# Nanobody variants against an ABM domain-containing protein

The site on this ABM domain-containing protein poses a mixed chemical problem. Aromatic and aliphatic side chains from its helices and strands lie among acidic and basic groups, so a binder has to cover nonpolar surface without stranding charges away from water.

Target sequence: MAVKAYLEITMQIPAENRKAAAKVYSDYRKPFLETIPGAESKALLVRDEDVQVLHGFDSIEHAEDYLKSEMFTKHVFPCLKPTWTADPEVRIFSVVG

Starting nanobody: EVQLVESGGGLVQPGGSLRLSCAASGFKIFTNIMSWVRQAPGKGLEWIGRIALAGDTKYNPSLESLVTISRDNSKNTLYLQMNSLRAEDTATYYCARSRGFRSDNIGRMDYWGQGTTVTVSS

This is the structural model for those sequences.
Amino acid sequence: MAVKAYLEITMQIPAENRKAAAKVYSDYRKPFLETIPGAESKALLVRDEDVQVLHGFDSIEHAEDYLKSEMFTKHVFPCLKPTWTADPEVRIFSVVG
Amino acid sequence: EVQLVESGGGLVQPGGSLRLSCAASGFKIFTNIMSWVRQAPGKGLEWIGRIALAGDTKYNPSLESLVTISRDNSKNTLYLQMNSLRAEDTATYYCARSRGFRSDNIGRMDYWGQGTTVTVSS
């Protein structure tokens, strides 16, 4: 139930590609929450400079496992790759408090 | 602490093949952008390529027919396979971790291994 880790994937996505990226997020939000072990939350964050998908997990281990999962490696990543102009930044945080 | 340790260098004949290893500790390679870089004697640093999120690879176009980067996440180890080696491939080979979006920017790499030397000579 409680989120104990966050996975941040931050992407440089130009304005003309933002709609396509948002569709990938929308298509995979429910399957992520329903099938990925430890998945607790998922949000799409936007600003002028970049786009971030913020994933909440019950543990760091589950966040790391997602990055190796079939959903991410064979579906989410390949669909998002055409939308960005630089390698994504990946950060995993423990929740303290 | 973060450490990168390259191994597998040595003497090889022209036309030969060699696989270099980079054992990482203190962080997970699969959540980071990892590069191979080389320095020929008397020359500057040359970016070879990188492996990134989801195992995605990108190579220096001048080298991409000669090299393959891979990793074994369970061993936290990065590999560089080199084929059809030539005398000009003689260099010290480094693995490094990138700090930012531009994975081919050598100045943005925050941790480097000590290097392993490859000599291509008959």
């Amino acid at each position: 139930m409680a989120v104990k880790a966050y996975l941040e994937i931050t992407m440089q996505i130009p304005a003309e590609n933002r709609k396509a990226a948002a569709k990938v997020y929308s298509d995979y939000r429910k399957p992520f929450l329903e099938t990925i072990p430890g998945a607790e939350s998922k949000a799409l964050l936007v600003r002028d400079e970049d786009v971030q998908v913020l994933h909440g997990f019950d543990s760091i281990e589950h966040a790391e496992d997602y990055l190796k999962s079939e959903m991410f490696t064979k579906h989410v990543f390949p669909c998002l790759k055409p939308t960005w102009t630089a390698d994504p930044e990946v950060r995993i945080f423990s929740v303290v408090g | 602490e973060v450490q990168l340790v390259e191994s597998g260098g040595g003497l090889v004949q022209p036309g030969g093949s060699l696989r270099l290893s980079c054992a990482a500790s203190g962080f997970k390679i699969f959540t980071n952008i990892m590069s191979w870089v080389r320095q020929a004697p008397g020359k500057g640093l040359e970016w070879i390529g990188r492996i990134a999120l989801a195992g995605d690879t990108k190579y220096n176009p001048s080298l991409e027919s000669l090299v393959t980067i891979s990793r074994d996440n369970s061993k936290n180890t990065l590999y560089l396979q080199m084929n059809s080696l030539r005398a000009e491939d003689t260099a010290t080979y480094y693995c490094a971790r990138s700090r930012g979006f531009r994975s081919d920017n050598i100045g943005r790499m925050d941790y480097w291994g000590q290097g392993t030397t490859v000599t291509v000579s008959s």

All structures and outcomes here are computed predictions, not measurements. Numbering is sequential along each chain and follows no antibody scheme. Each candidate is made from, and compared with, the best design so far, called the template.

1. For the Phe30Leu and Arg99Leu variant, predicted binding improves. In the binder's CDR1, Leu30 keeps the phenylalanine's contacts with target Glu64 and Lys68 and adds Leu67. Nearby, binder Lys28 now rests against Glu64, and binder Thr31 against target Val90 and Ile92. Position 99 in CDR3 has no lasting contact before or after. CDR1 may be seating better, though the mutations are not tested separately. Both enter the template.

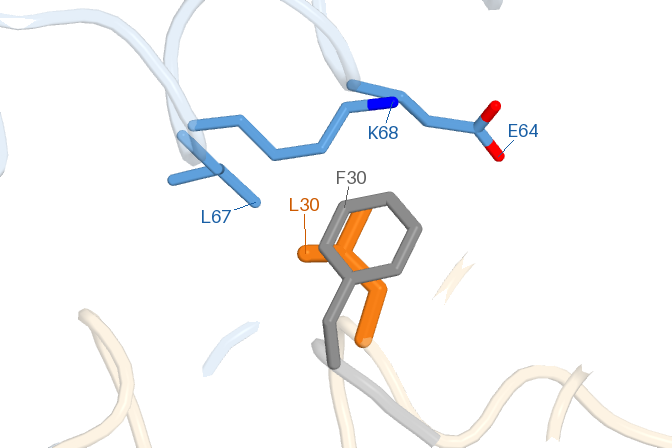
Phe30Leu, with the old side chain gray, the new one orange, and target Glu64, Leu67 and Lys68 blue. Only one of the repeated predictions is pictured each time, with dashes for its possible hydrogen bonds; only those that persist from model to model count as bonds in the text.

2. Arg50Gly with Phe101Met produces much looser predicted binding than the template. In the binder, Arg50 of CDR2 forms a salt bridge with target Asp87, and Phe101 of CDR3 leans on target Ala86. The candidate cannot be placed reliably. Losing the charge pair is a plausible cause, but either mutation could contribute.

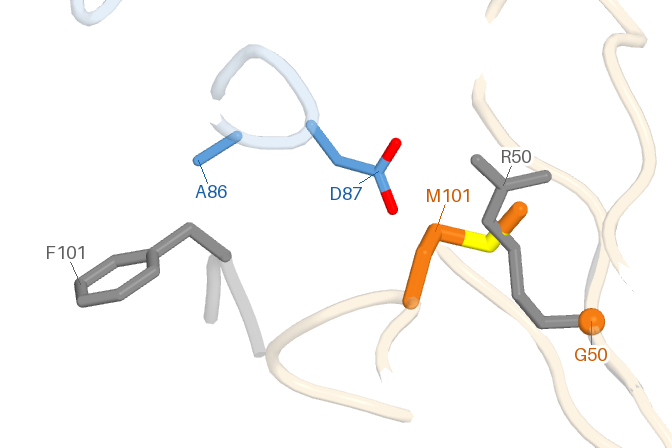
Arg50Gly and Phe101Met laid onto the template's pose, near target Ala86 and Asp87.

3. With Leu53Ile and Asp56Trp, both in CDR2, computed affinity decreases sharply. Ile53 retains the contacts with target Phe72, Phe77, Pro88 and Val90 and adds Ile9. Trp56 stays against target Phe77 and Lys81, reaches Trp84 and removes a like charge near Asp87, but gives up the salt bridge to Lys81. The added contacts apparently cannot pay for that loss, or for a change of shape at 53.

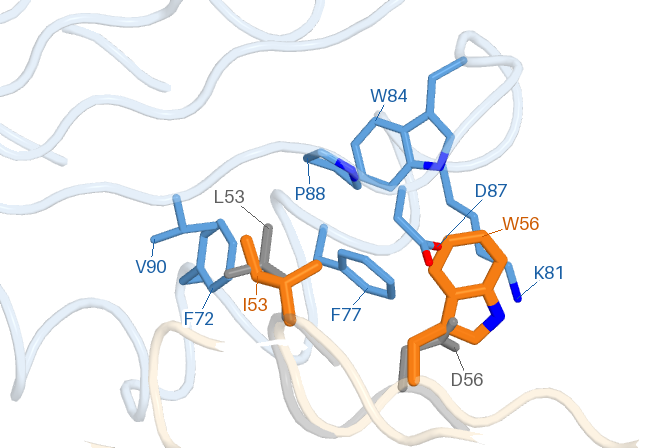
Leu53Ile and Asp56Trp among target Phe72, Phe77, Lys81 and Trp84.

4. Modelled binding, given Leu30Val, drops steeply. The binder's leucine lies along target Glu64, Leu67 and Lys68, whereas valine yields no dependable complex. Being shorter and branched nearer the backbone, it may fail to reach that helix.

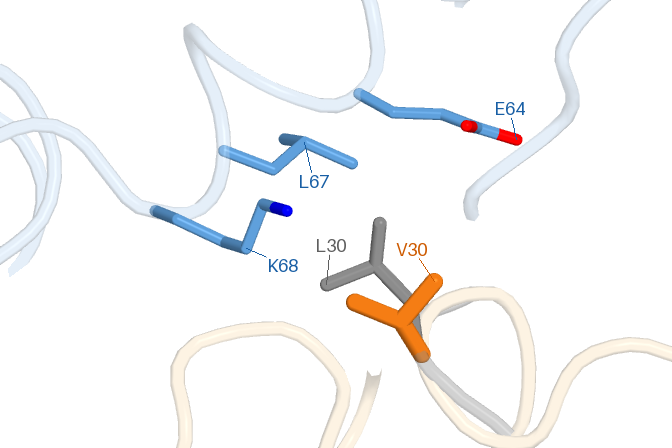
Leu30Val laid onto the template's pose, beside target Glu64, Leu67 and Lys68.

5. For the Leu53Asp variant, predicted binding deteriorates greatly, and no clear binding mode emerges. Binder Leu53 sits against target Phe72, Phe77, Pro88 and Val90. A carboxylate there would presumably shed its water with no countercharge to compensate.

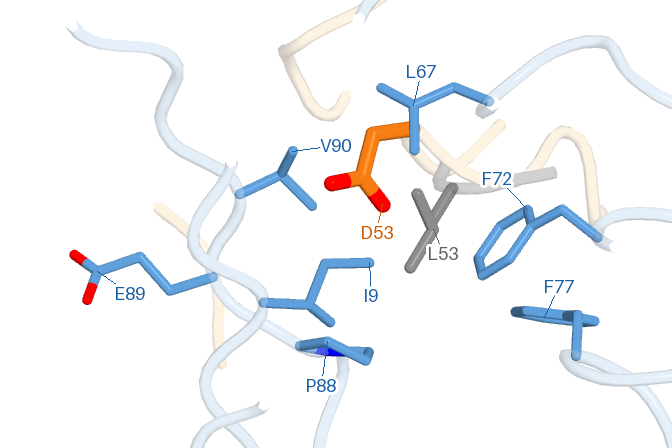
Leu53Asp laid onto the template's pose, among target Phe72, Phe77, Pro88 and Val90.

6. Thr31His in CDR1 produces far looser modelled binding. The compact threonine fits against the target strand at Val90 and Ile92. The imidazole may be too large for that space, although the candidate's placement is too uncertain to tell.

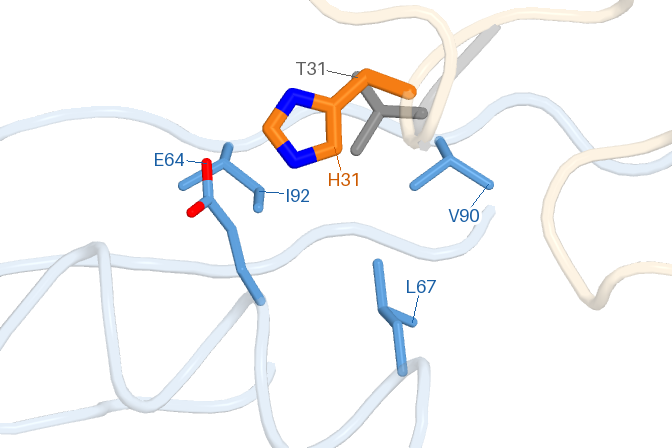
Thr31His laid onto the template's pose, near target Val90 and Ile92.

7. With Phe101Trp, expected affinity roughly matches the template's. The indole keeps the contact with target Ala86 and extends to Gln12. The extra surface brings no evident benefit, so the template keeps Phe101.

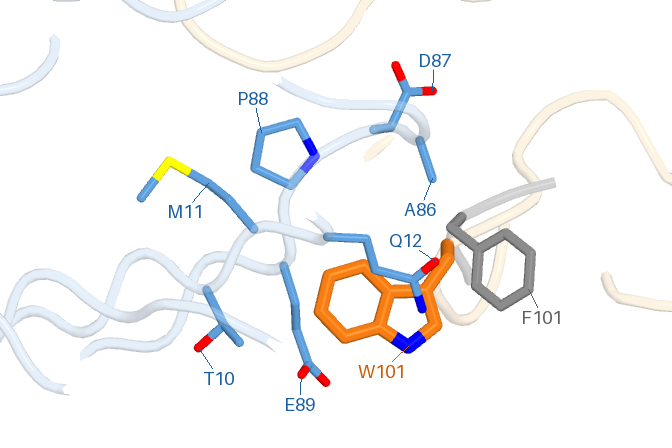
Phe101Trp beside target Gln12, Ala86 and Glu89.

8. Predicted binding, given Ala52Leu and Asn105Ser, drops. In CDR2, Ala52 only grazes target Asp87, while leucine presses on Asp87 and Pro88. Position 105 in CDR3 makes no steady contact either way. The neighbours rearrange: binder Leu53 trades target Pro88 for Leu67, and binder Ala54 leaves target Phe72. Asp87 loses binder Ile33 but gains packing from Ser103 and a backbone hydrogen bond with Phe101. Bulk at 52 may be displacing CDR2, though the serine's share is unknown.

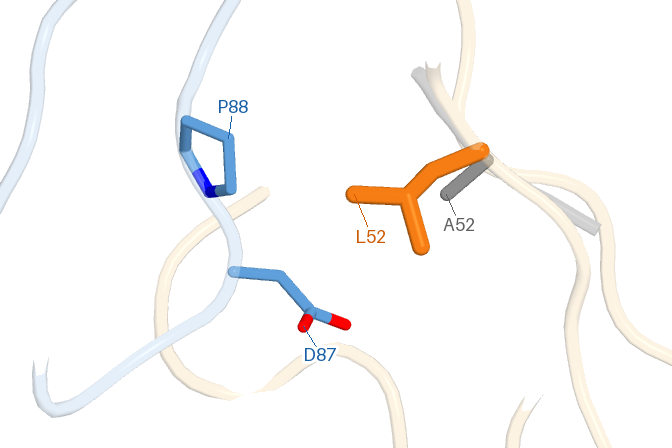
Ala52Leu beside target Asp87 and Pro88.

9. For the Arg50His variant, computed binding deteriorates severely. The arginine's salt bridge to target Asp87 gives way to a complex with no trustworthy geometry. Histidine is shorter and mostly neutral, so it probably cannot serve as the same partner.

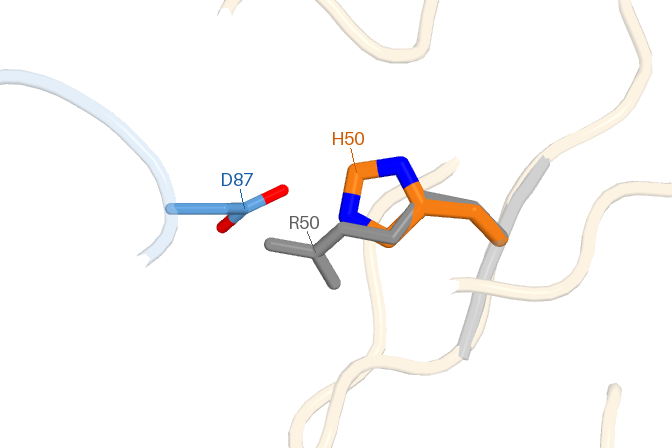
Arg50His laid onto the template's pose, near target Asp87.

10. Ala54Phe with Phe101Tyr produces much looser predicted binding and no settled orientation. Binder Ala54 in CDR2 tucks against target Phe72, Thr73 and Phe77, while binder Phe101 touches target Ala86. A ring in place of a methyl could crowd the helix, but this pair alone cannot assign the cause.

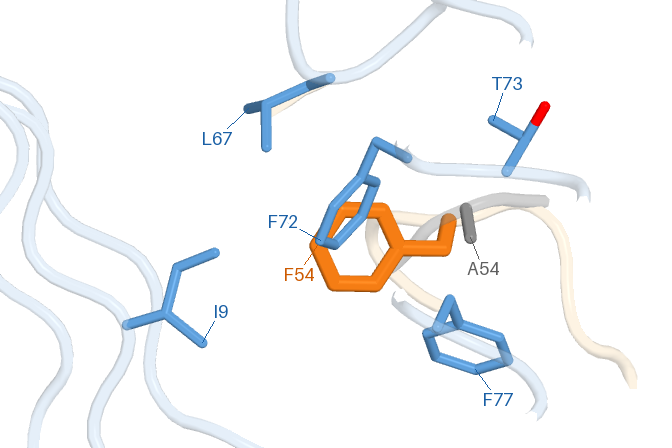
Ala54Phe laid onto the template's pose, near target Phe72, Thr73 and Phe77.

11. With Ala52Arg, modelled affinity decreases greatly. The alanine lies just within reach of target Asp87, so a cation might seem attractive, yet the candidate finds no reliable fit. Together with the leucine in candidate 8, this suggests that position 52 has little room.

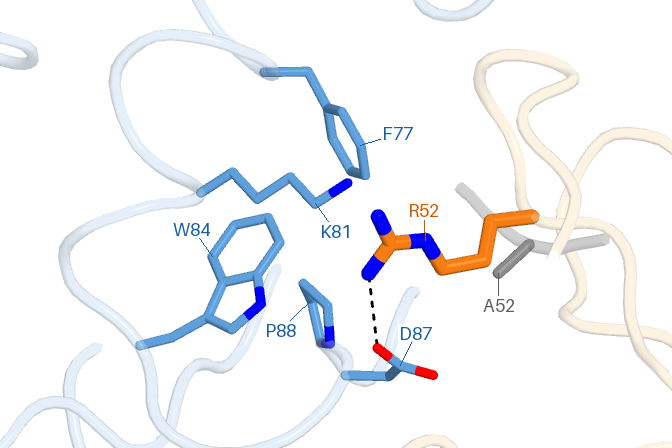
Ala52Arg with target Phe77, Lys81, Trp84 and Asp87.

12. Expected binding, given Phe101Tyr alone, stays about level, and the template is unchanged. Tyrosine rests on target Ala86 just as phenylalanine does. This points to Ala54Phe as the damaging mutation in candidate 10.

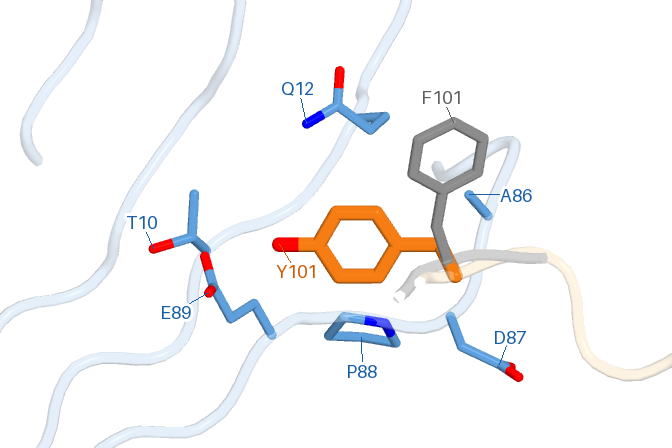
Phe101Tyr beside target Gln12, Ala86 and Glu89.

13. For the Phe101Gly variant, predicted binding improves. The ring's packing on target Ala86 is gone, and glycine merely brushes Ala86 and Asp87. The contacts do not explain the gain; less bulk or a freer backbone may let CDR3 settle more comfortably. Gly101 joins the template.

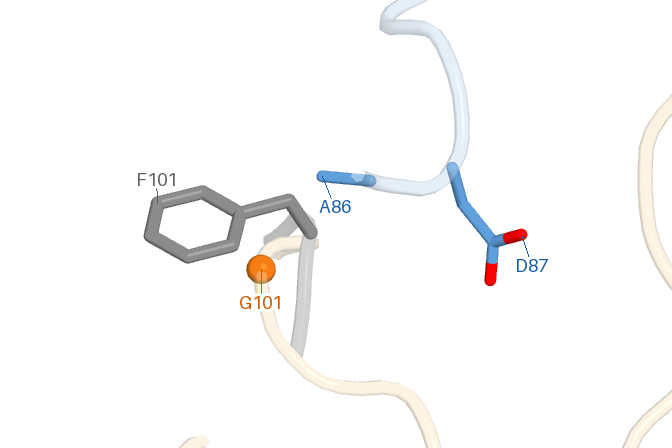
Phe101Gly beside target Ala86 and Asp87.

14. Arg50Tyr produces far looser computed binding. Tyrosine lies against target Asp87 and hydrogen-bonds to it, but the salt bridge is lost, as is the packing of binder Lys28 on target Glu64. Read alongside glycine and histidine, this suggests that position 50 needs arginine's charge and reach.

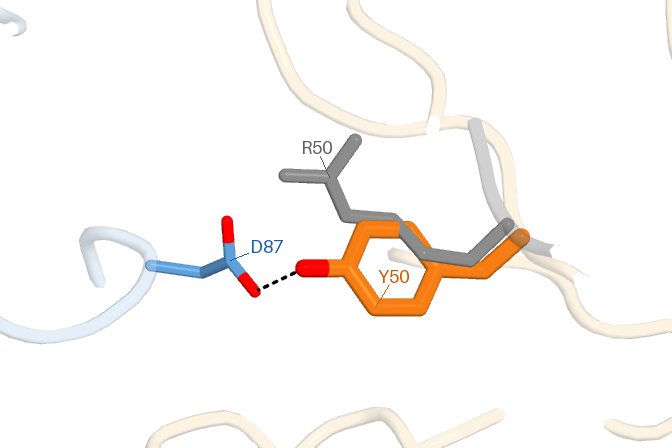
Arg50Tyr beside target Asp87.

15. With Leu99Arg, which restores the starting residue, predicted affinity increases. Leucine only skims target Glu89, whereas arginine hydrogen-bonds to the backbone of target Val90, despite the like charge of neighbouring Arg91. Binder Gly101 also gains a backbone-to-backbone hydrogen bond with target Asp87. Arg99 is carried forward. Though the background differs, this suggests that Phe30Leu supplies the gain in candidate 1.

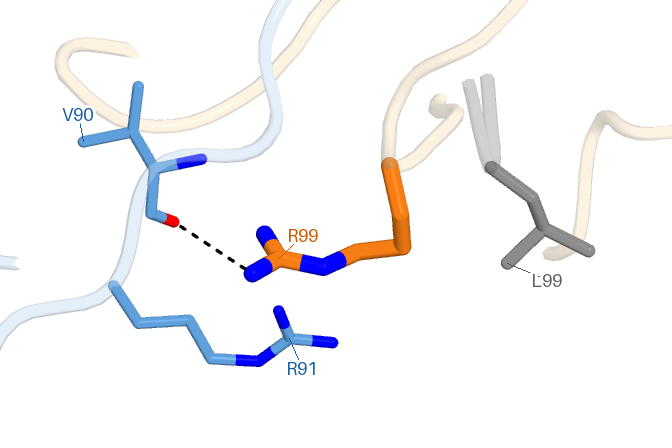
Leu99Arg beside target Val90 and Arg91.

16. Modelled binding, given Arg99Ser, stays about level. Serine makes only glancing contact with target Pro88, Glu89 and Val90. Losing the hydrogen bond may be offset by relief from repulsion with target Arg91, or polarity may simply suit this spot better than leucine does. The template keeps Arg99.

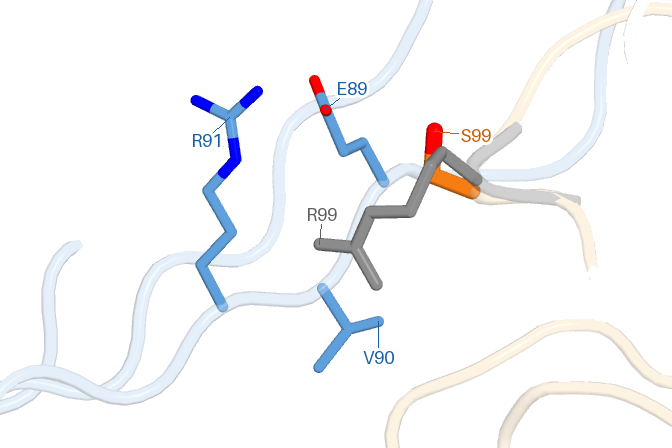
Arg99Ser beside target Glu89, Val90 and Arg91.

17. For the Leu53Gly and Gly101Leu variant, predicted binding deteriorates sharply, leaving no credible bound arrangement. The first mutation removes the side chain covering target Phe72, Phe77, Pro88 and Val90. The second adds bulk where the binder's backbone bonds to that of target Asp87. Either could be responsible.

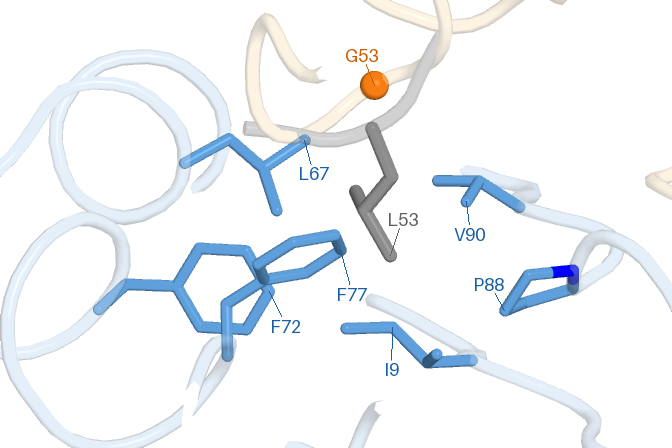
Leu53Gly laid onto the template's pose, among target Phe72, Phe77, Pro88 and Val90.

The best design overall is candidate 15, which differs from the start by Phe30Leu and Phe101Gly. Its predicted binding is far better than the start's, and its interface is modelled with confidence.

Final sequence: EVQLVESGGGLVQPGGSLRLSCAASGFKILTNIMSWVRQAPGKGLEWIGRIALAGDTKYNPSLESLVTISRDNSKNTLYLQMNSLRAEDTATYYCARSRGGRSDNIGRMDYWGQGTTVTVSS

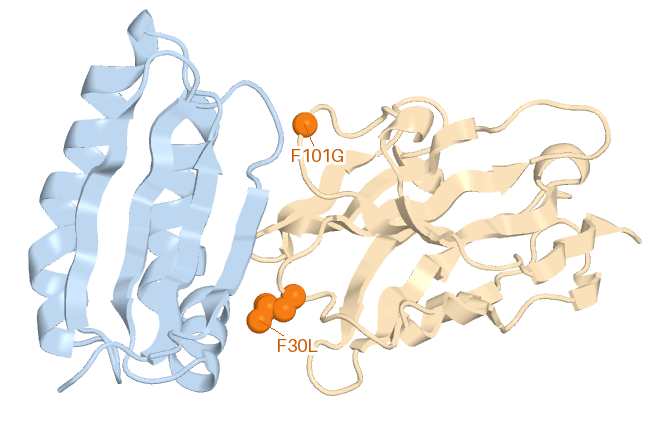
The whole final complex, with the target pale blue, the binder pale orange and the side chains that differ from the start as orange spheres.

The predictions favor a binder whose CDR2 places Leu53 on the target's nonpolar patch of Phe72, Phe77, Pro88 and Val90, flanked by small alanines at 52 and 54. Charge pairs border that patch. Binder Arg50 meets target Asp87, which binder Ile33 and Ser103 also contact, and binder Asp56 meets target Lys81, though that pairing is never tested alone.

In CDR1, they favor Leu30 along the target helix and compact Thr31 against the strand, with the unvaried Lys28 bridging to target Glu64. In CDR3, they favor glycine over an aromatic ring at 101, and either arginine or serine at 99. They count against neutral replacements at 50, bulk at 31, 52 or 54, a carboxylate at 53 and a short, branched side chain at 30. On this target, fit and charge appear to matter more than added contact.